The target was the YTH domain of YTH domain-containing protein 1 from Drosophila melanogaster. Its site, formed mostly by loops with adjoining helix and strand residues, combined a hydrophobic patch with polar and charged surfaces.

Target sequence: TRFFLIKSNNSDNVQLSKNKSVWATLPQNDANLNQAFKEARNVLLIFSVNESGKFAGFARMAAPSRRDIPQVAWVLPPSISPKALGGVIELDWICRKELSFNATLHLHNTWNEGKPVKIGRDGQEIEPKIGGELCRLF

Starting antibody Fv: VH: QVQLVQSGAEVKKPGASVKVSCKASGYTLTDDRINWMRQAPGQGLEWMGWINAGDLDTKYADKFQGRVTFTLDTSISTAYMELSRLRSDDTAVYYCAREDNQYNVPLYWGQGTLVTVSS VL: DVVMTQSPLSLPVTLGQPASISCRSSQSLVDSRGQIPFHWYLQKPGQSPQLLIYKNNLLASGVPDRFSGSGSGTDFTLKISRVEAEDVGVYYCMQDLNDRQTFGQGTKLEIK

All structures and effects on binding came from computational prediction, and none was measured experimentally. Residues are numbered sequentially along each chain. Each candidate was made from and compared with the reference, the best design up to that point.

## Candidate 1

Heavy-chain D57E/N104G with light-chain Q35N left predicted affinity about the same. Heavy-chain E57 kept the salt bridge to target K115, while G104 gave up most of the packing against target R121. Light-chain N35 still lay against target Q28 but hydrogen-bonded to N32 instead of N29. The starting design remained the reference.

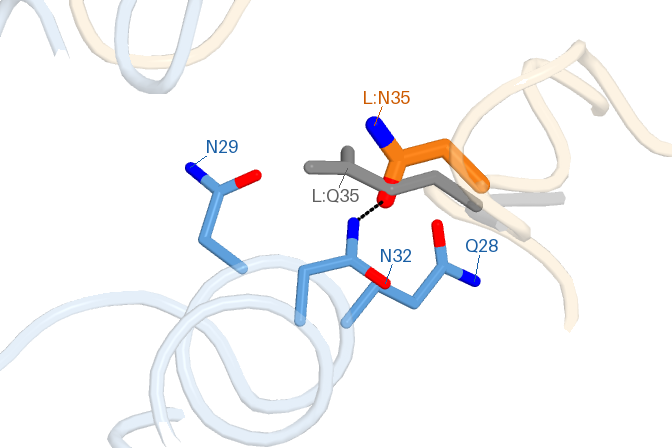
Light-chain Q35N (old side chain gray, new orange) with target Q28, N29 and N32 (blue). Throughout, dashed lines are the polar contacts of just the one model drawn; some don't hold up in repeat predictions, and the text doesn't count them.

## Candidate 2

Light-chain Q35I was expected to enhance affinity and was carried forward. In CDR-L1, glutamine had rested against target Q28 and hydrogen-bonded to N29, whereas isoleucine packed against both. A branched nonpolar side chain may cover this helical surface well enough to outweigh the lost bond.

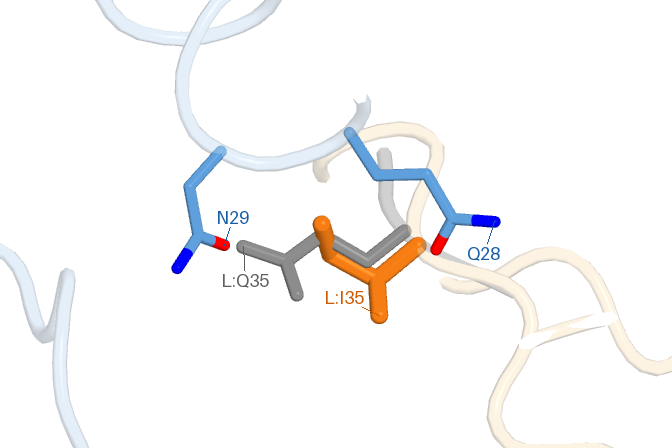
Light-chain Q35I with target Q28 and N29.

## Candidate 3

With heavy-chain L29F, predicted binding was essentially unchanged. Neither side chain at this CDR-H1 position made a persistent target contact. Elsewhere, heavy-chain D55 gained a salt bridge to target K115 and light-chain I35 lost its packing against target N29, shifts that may have offset each other.

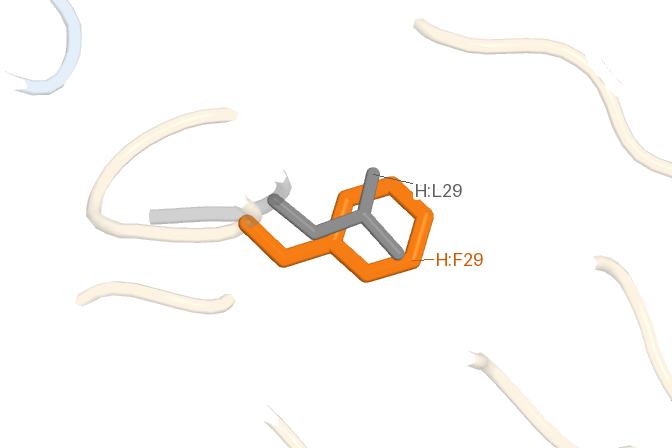
Heavy-chain L29F, with no target residue close enough to draw.

## Candidate 4

Heavy-chain Y27H was expected neither to help nor to hurt. Histidine preserved the CDR-H1 tyrosine's contact with target E51 and added a hydrogen bond to it, while heavy-chain Q102 lost a bond to target N9. Either ring appeared acceptable beside the glutamate.

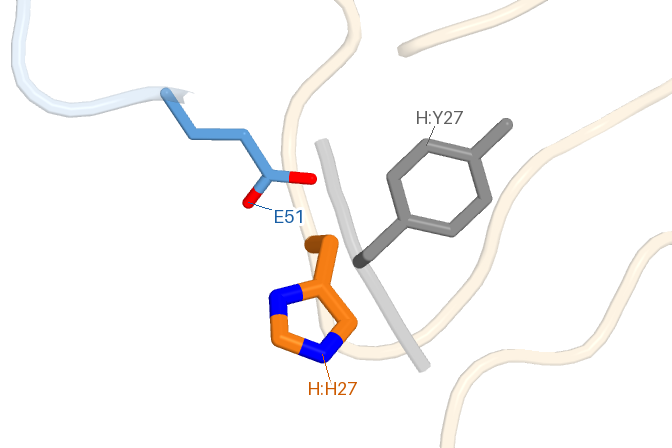
Heavy-chain Y27H beside target E51.

## Candidate 5

Predicted affinity stayed level after heavy-chain R33Y. This CDR-H1 arginine had sat near the like charges of target K115 and R121, and tyrosine instead packed against R121. Any relief of repulsion may have been cancelled by the loss of the salt bridge between light-chain D96 and target R121.

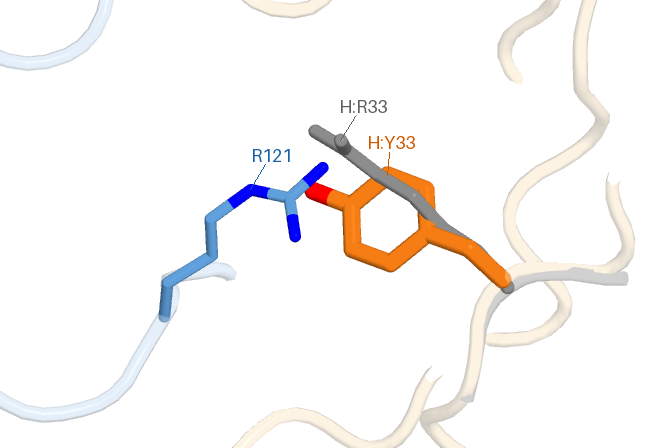
Heavy-chain R33Y beside target R121.

## Candidate 6

Heavy-chain N101V was predicted to destabilize the complex. The CDR-H3 asparagine had contacted target K7 and formed a backbone-to-backbone hydrogen bond with target D122. Valine lost both and settled against target N50. Its branched, nonpolar side chain probably suited neither the polar surroundings nor the loop's shape.

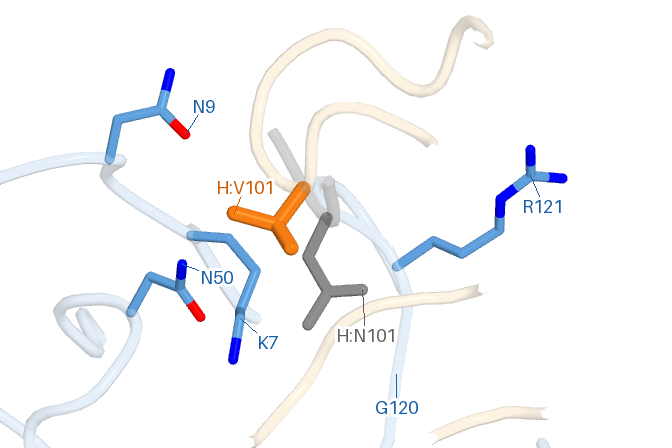
Heavy-chain N101V among target K7, N9, N50, G120 and R121.

## Candidate 7

Heavy-chain N104D made little difference to predicted binding. Aspartate retained the CDR-H3 contact with target R121 and added a salt bridge. Because light-chain D96 and D99 already paired with that arginine, another acid may have had little to offer.

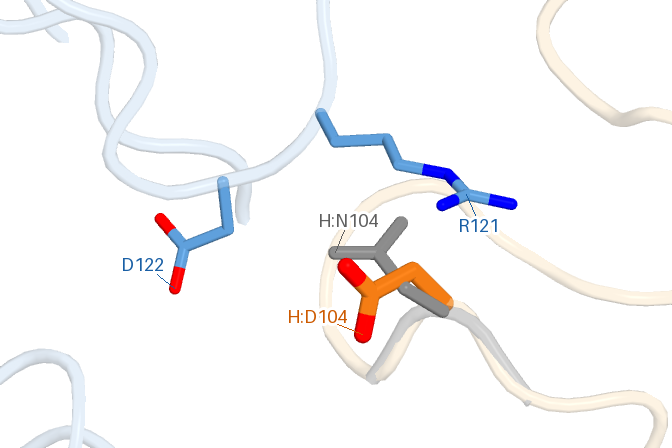
Heavy-chain N104D with target R121 and D122.

## Candidate 8

Predicted affinity was lower for heavy-chain N101G with light-chain I35Q/P37V. Heavy-chain G101 lost the packing against target K7 and the backbone bond to D122. In CDR-L1, Q35 only grazed target Q28, N29 and D122, and V37 brushed target R121 where proline had made no lasting contact. Looser packing in both loops was a plausible cause, although the individual effects were not separated.

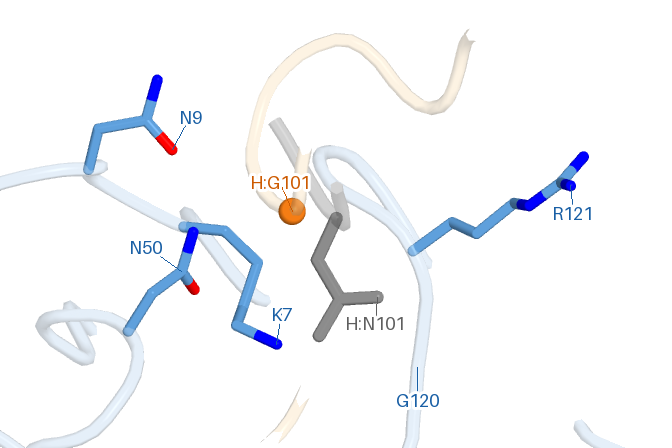
Heavy-chain N101G among target K7, N9, N50, G120 and R121.

## Candidate 9

Heavy-chain A53P with light-chain L29V was expected to help slightly, and both entered the reference. Neither position, in CDR-H2 and CDR-L1 respectively, engaged the target before or after. Heavy-chain N101 gained a hydrogen bond to the backbone of target G120, suggesting an indirect adjustment that could not be assigned to either substitution.

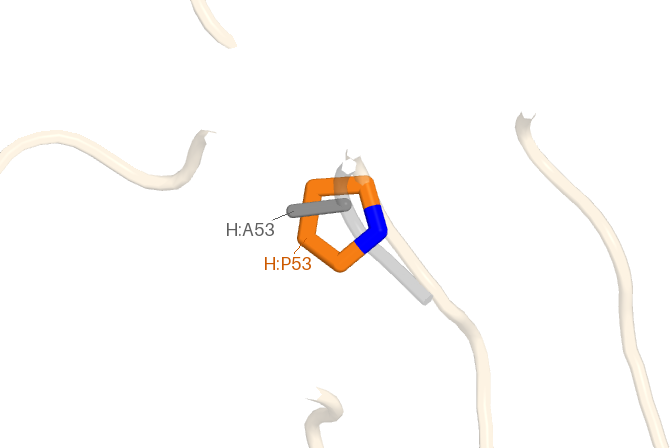
Heavy-chain A53P, with no target residue near enough to show.

## Candidate 10

Heavy-chain L29F with light-chain P37V/Q101G gave much weaker predicted binding. None of these positions held a target contact in either design, but heavy-chain Y27 and D31 lost interactions around target N50 and E51. Removing a CDR-L1 proline and placing glycine in CDR-L3 may have loosened the loops, though the contacts did not establish this.

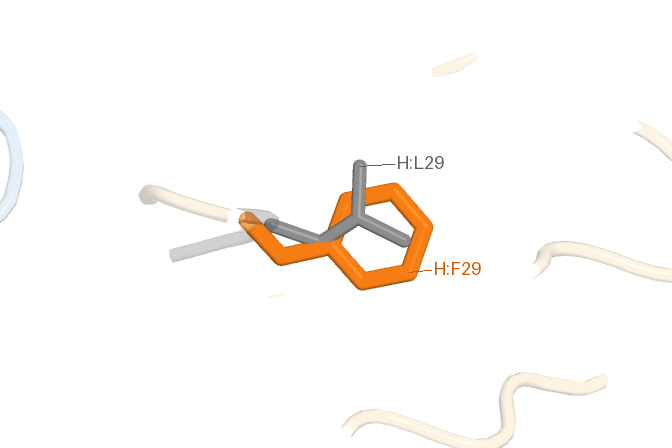
Heavy-chain L29F, with no target residue within drawing range.

## Candidate 11

On its own, light-chain P37V was expected to reduce affinity. Neither proline nor valine touched the target consistently, yet nearby light-chain I35 lost its packing against target N29, and heavy-chain Q102 lost a hydrogen bond to target N9. Proline restricts the backbone and may have supported the shape of CDR-L1 in this reference.

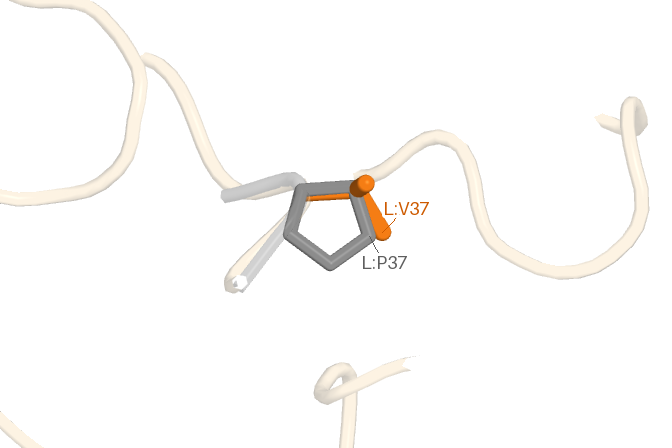
Light-chain P37V, with no target residue close enough to draw.

## Candidate 12

Combining heavy-chain T58I with light-chain P37V lowered predicted affinity. Both positions remained without a stable target contact, while heavy-chain N101 and Q102 lost interactions with target G120, S8 and N9. The result resembled that of P37V alone, so the CDR-H2 isoleucine offered no evident compensation.

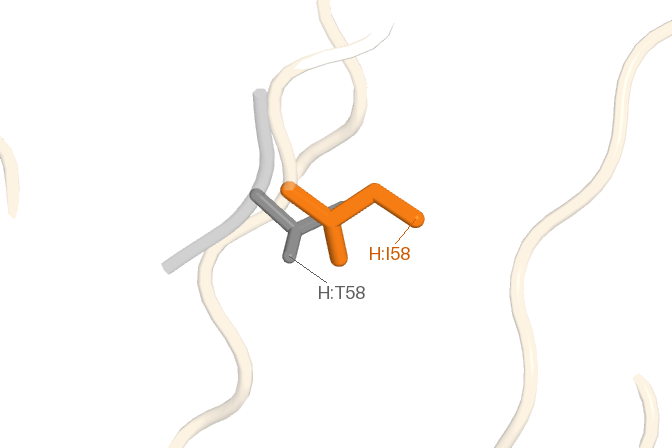
Heavy-chain T58I, with no target residue near enough to show.

## Candidate 13

Heavy-chain R33D/D57Y with light-chain D99Q was predicted to destabilize the complex greatly. Heavy-chain D33 removed a positive charge near target K115 and R121 but formed no regular contact itself. Heavy-chain Y57 and light-chain Q99 replaced salt bridges to K115 and R121, respectively, with packing alone. Losing charge pairing at this basic surface was a likely cause, although no substitution was isolated.

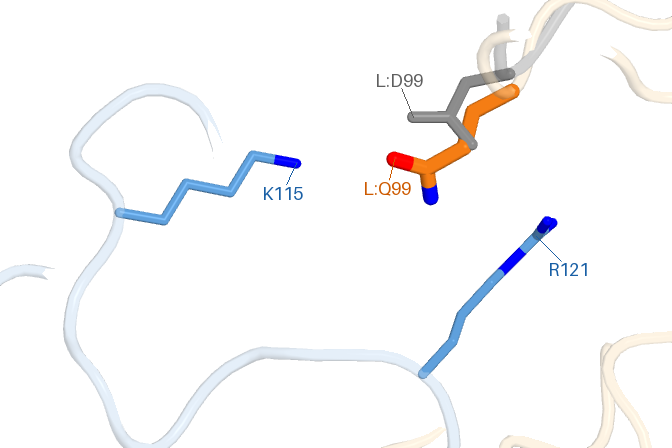
Light-chain D99Q with target K115 and R121.

## Candidate 14

Heavy-chain L29F with light-chain P37V was expected to hurt. Neither original residue had engaged the target; phenylalanine now skimmed target E51, and valine added no contact. Heavy-chain T30 gained hydrogen bonds to E51, but these apparently did not make up for other changes, including lost CDR-H3 bonds to target G120 and N9.

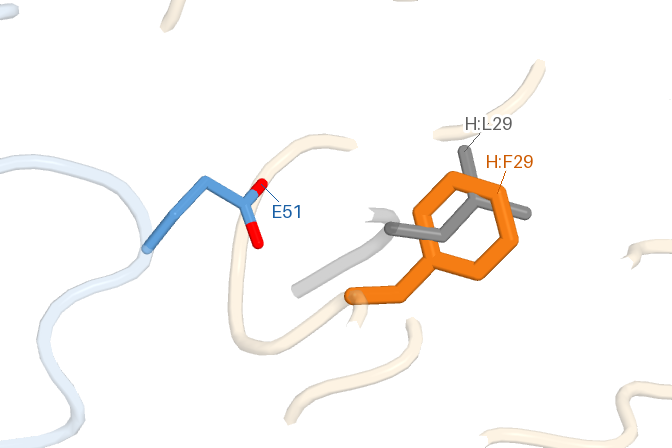
Heavy-chain L29F near target E51.

## Candidate 15

Predicted affinity was higher for heavy-chain L29F/P106L with light-chain P37V, which became the reference. The replaced residues had no lasting target contacts, and among the new ones only light-chain V37 reached the target, brushing R121. Heavy-chain N101, however, gained a hydrogen bond to target K7 and packing against N50, and heavy-chain D32 also bonded to N50.

Only P106L distinguished this candidate from the preceding one, so it accounted for the reversal in this background. Replacing the proline may have let CDR-H3 settle differently against the target. Whether it would help alone was not tested.

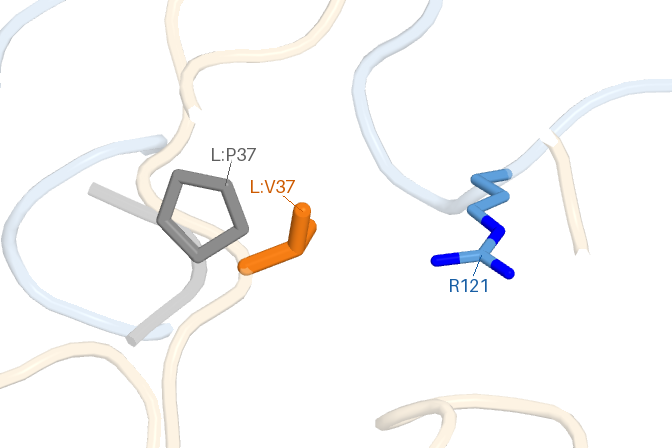
Light-chain P37V near target R121.

## Candidate 16

Predicted binding was far weaker with heavy-chain D32K and light-chain R33K. Heavy-chain K32 still touched target N50 but hydrogen-bonded to N9 instead, and heavy-chain N101 lost its bond to target K7. Light-chain R33 had lain against target R121, G123 and Q124 and bonded to the D122 backbone; lysine kept only the backbone bond to target N32. Lysine lacks arginine's flat, multiply bonding tip, which may explain those losses, although either substitution could have driven the outcome.

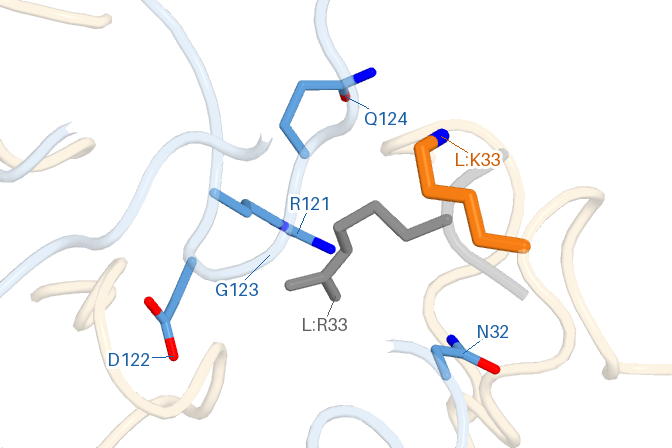
Light-chain R33K with target N32, R121, D122, G123 and Q124.

## Candidate 17

Heavy-chain N104G with light-chain V29L/Q101G was expected to reduce affinity. Heavy-chain G104 surrendered most of the contact with target R121, while the light-chain positions had no direct hold on the target before or after. Heavy-chain D32 and N101 lost interactions with target N50 and K7, possibly through greater loop flexibility. N104G had also appeared in a neutral candidate, so it could not be singled out.

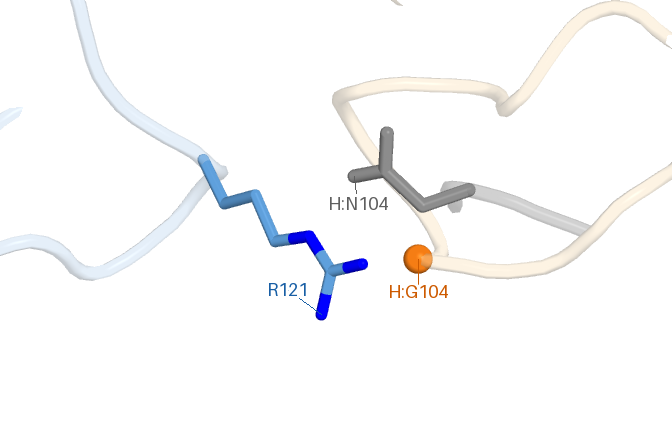
Heavy-chain N104G beside target R121.

## Candidate 18

Light-chain V29L/I35N weakened predicted binding. Position 29 stayed clear of the target, while N35 kept the contact with target Q28 and exchanged packing against N29 for a hydrogen bond to N32. Heavy-chain N101 and Q102 also lost bonds to target K7. The result fitted a preference for isoleucine at light-chain position 35, although V29L may have contributed.

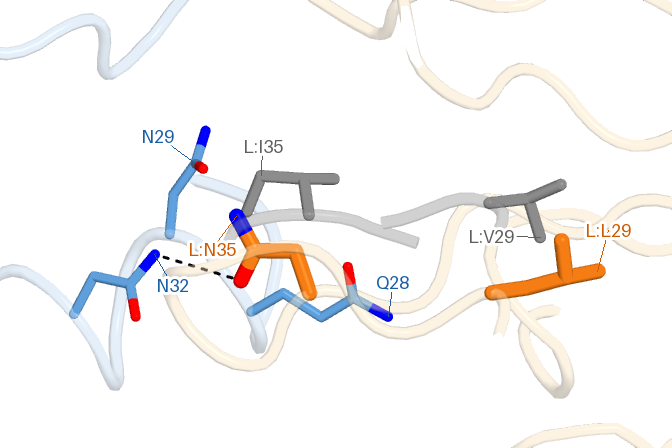
Light-chain V29L/I35N with target Q28, N29 and N32.

## Final design and target preferences

Candidate 15 was the best overall, with much higher predicted affinity than the start and a confidently modelled interface. It carried heavy-chain L29F/A53P/P106L and light-chain L29V/Q35I/P37V.

Final sequence: VH: QVQLVQSGAEVKKPGASVKVSCKASGYTFTDDRINWMRQAPGQGLEWMGWINPGDLDTKYADKFQGRVTFTLDTSISTAYMELSRLRSDDTAVYYCAREDNQYNVLLYWGQGTLVTVSS VL: DVVMTQSPLSLPVTLGQPASISCRSSQSVVDSRGIIVFHWYLQKPGQSPQLLIYKNNLLASGVPDRFSGSGSGTDFTLKISRVEAEDVGVYYCMQDLNDRQTFGQGTKLEIK

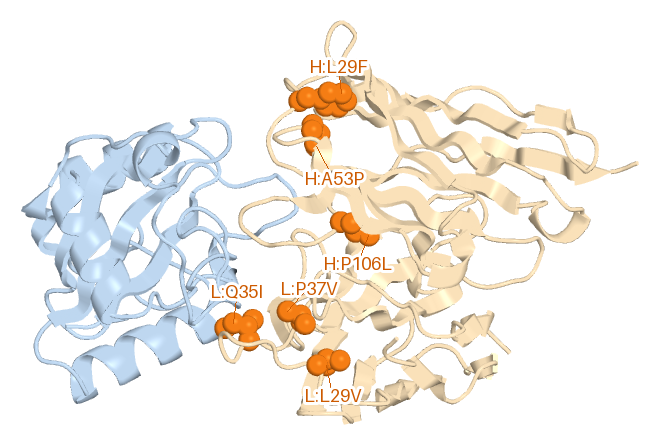
The final complex, with the target pale blue, the binder pale orange and side chains differing from the start as orange spheres.

The predictions favored polar CDR-H3 side chains at heavy-chain D100, N101 and Q102 to meet target K7, S8, N9 and N50, supported by heavy-chain D32. Aromatic and aliphatic residues, heavy-chain Y103 and L107 and light-chain Y54 and L58, covered the hydrophobic patch around target L26, P77 and I80, although these were never varied. On the light chain, the preferred design placed nonpolar I35 against target Q28 and N29, R33 along target R121 to Q124, and acidic D96 and D99 beside R121. Away from direct contact, heavy-chain L106 was favored in the one combination tested.

Extra hydrogen bonds or salt bridges did not reliably raise predicted affinity. The predictions argued against valine at heavy-chain position 101 and against light-chain P37V without heavy-chain P106L. On the less certain evidence of combined substitutions, they also favored keeping the acids that face the basic surface, and avoiding glycine at position 101 of either chain and lysine at heavy-chain 32 or light-chain 33.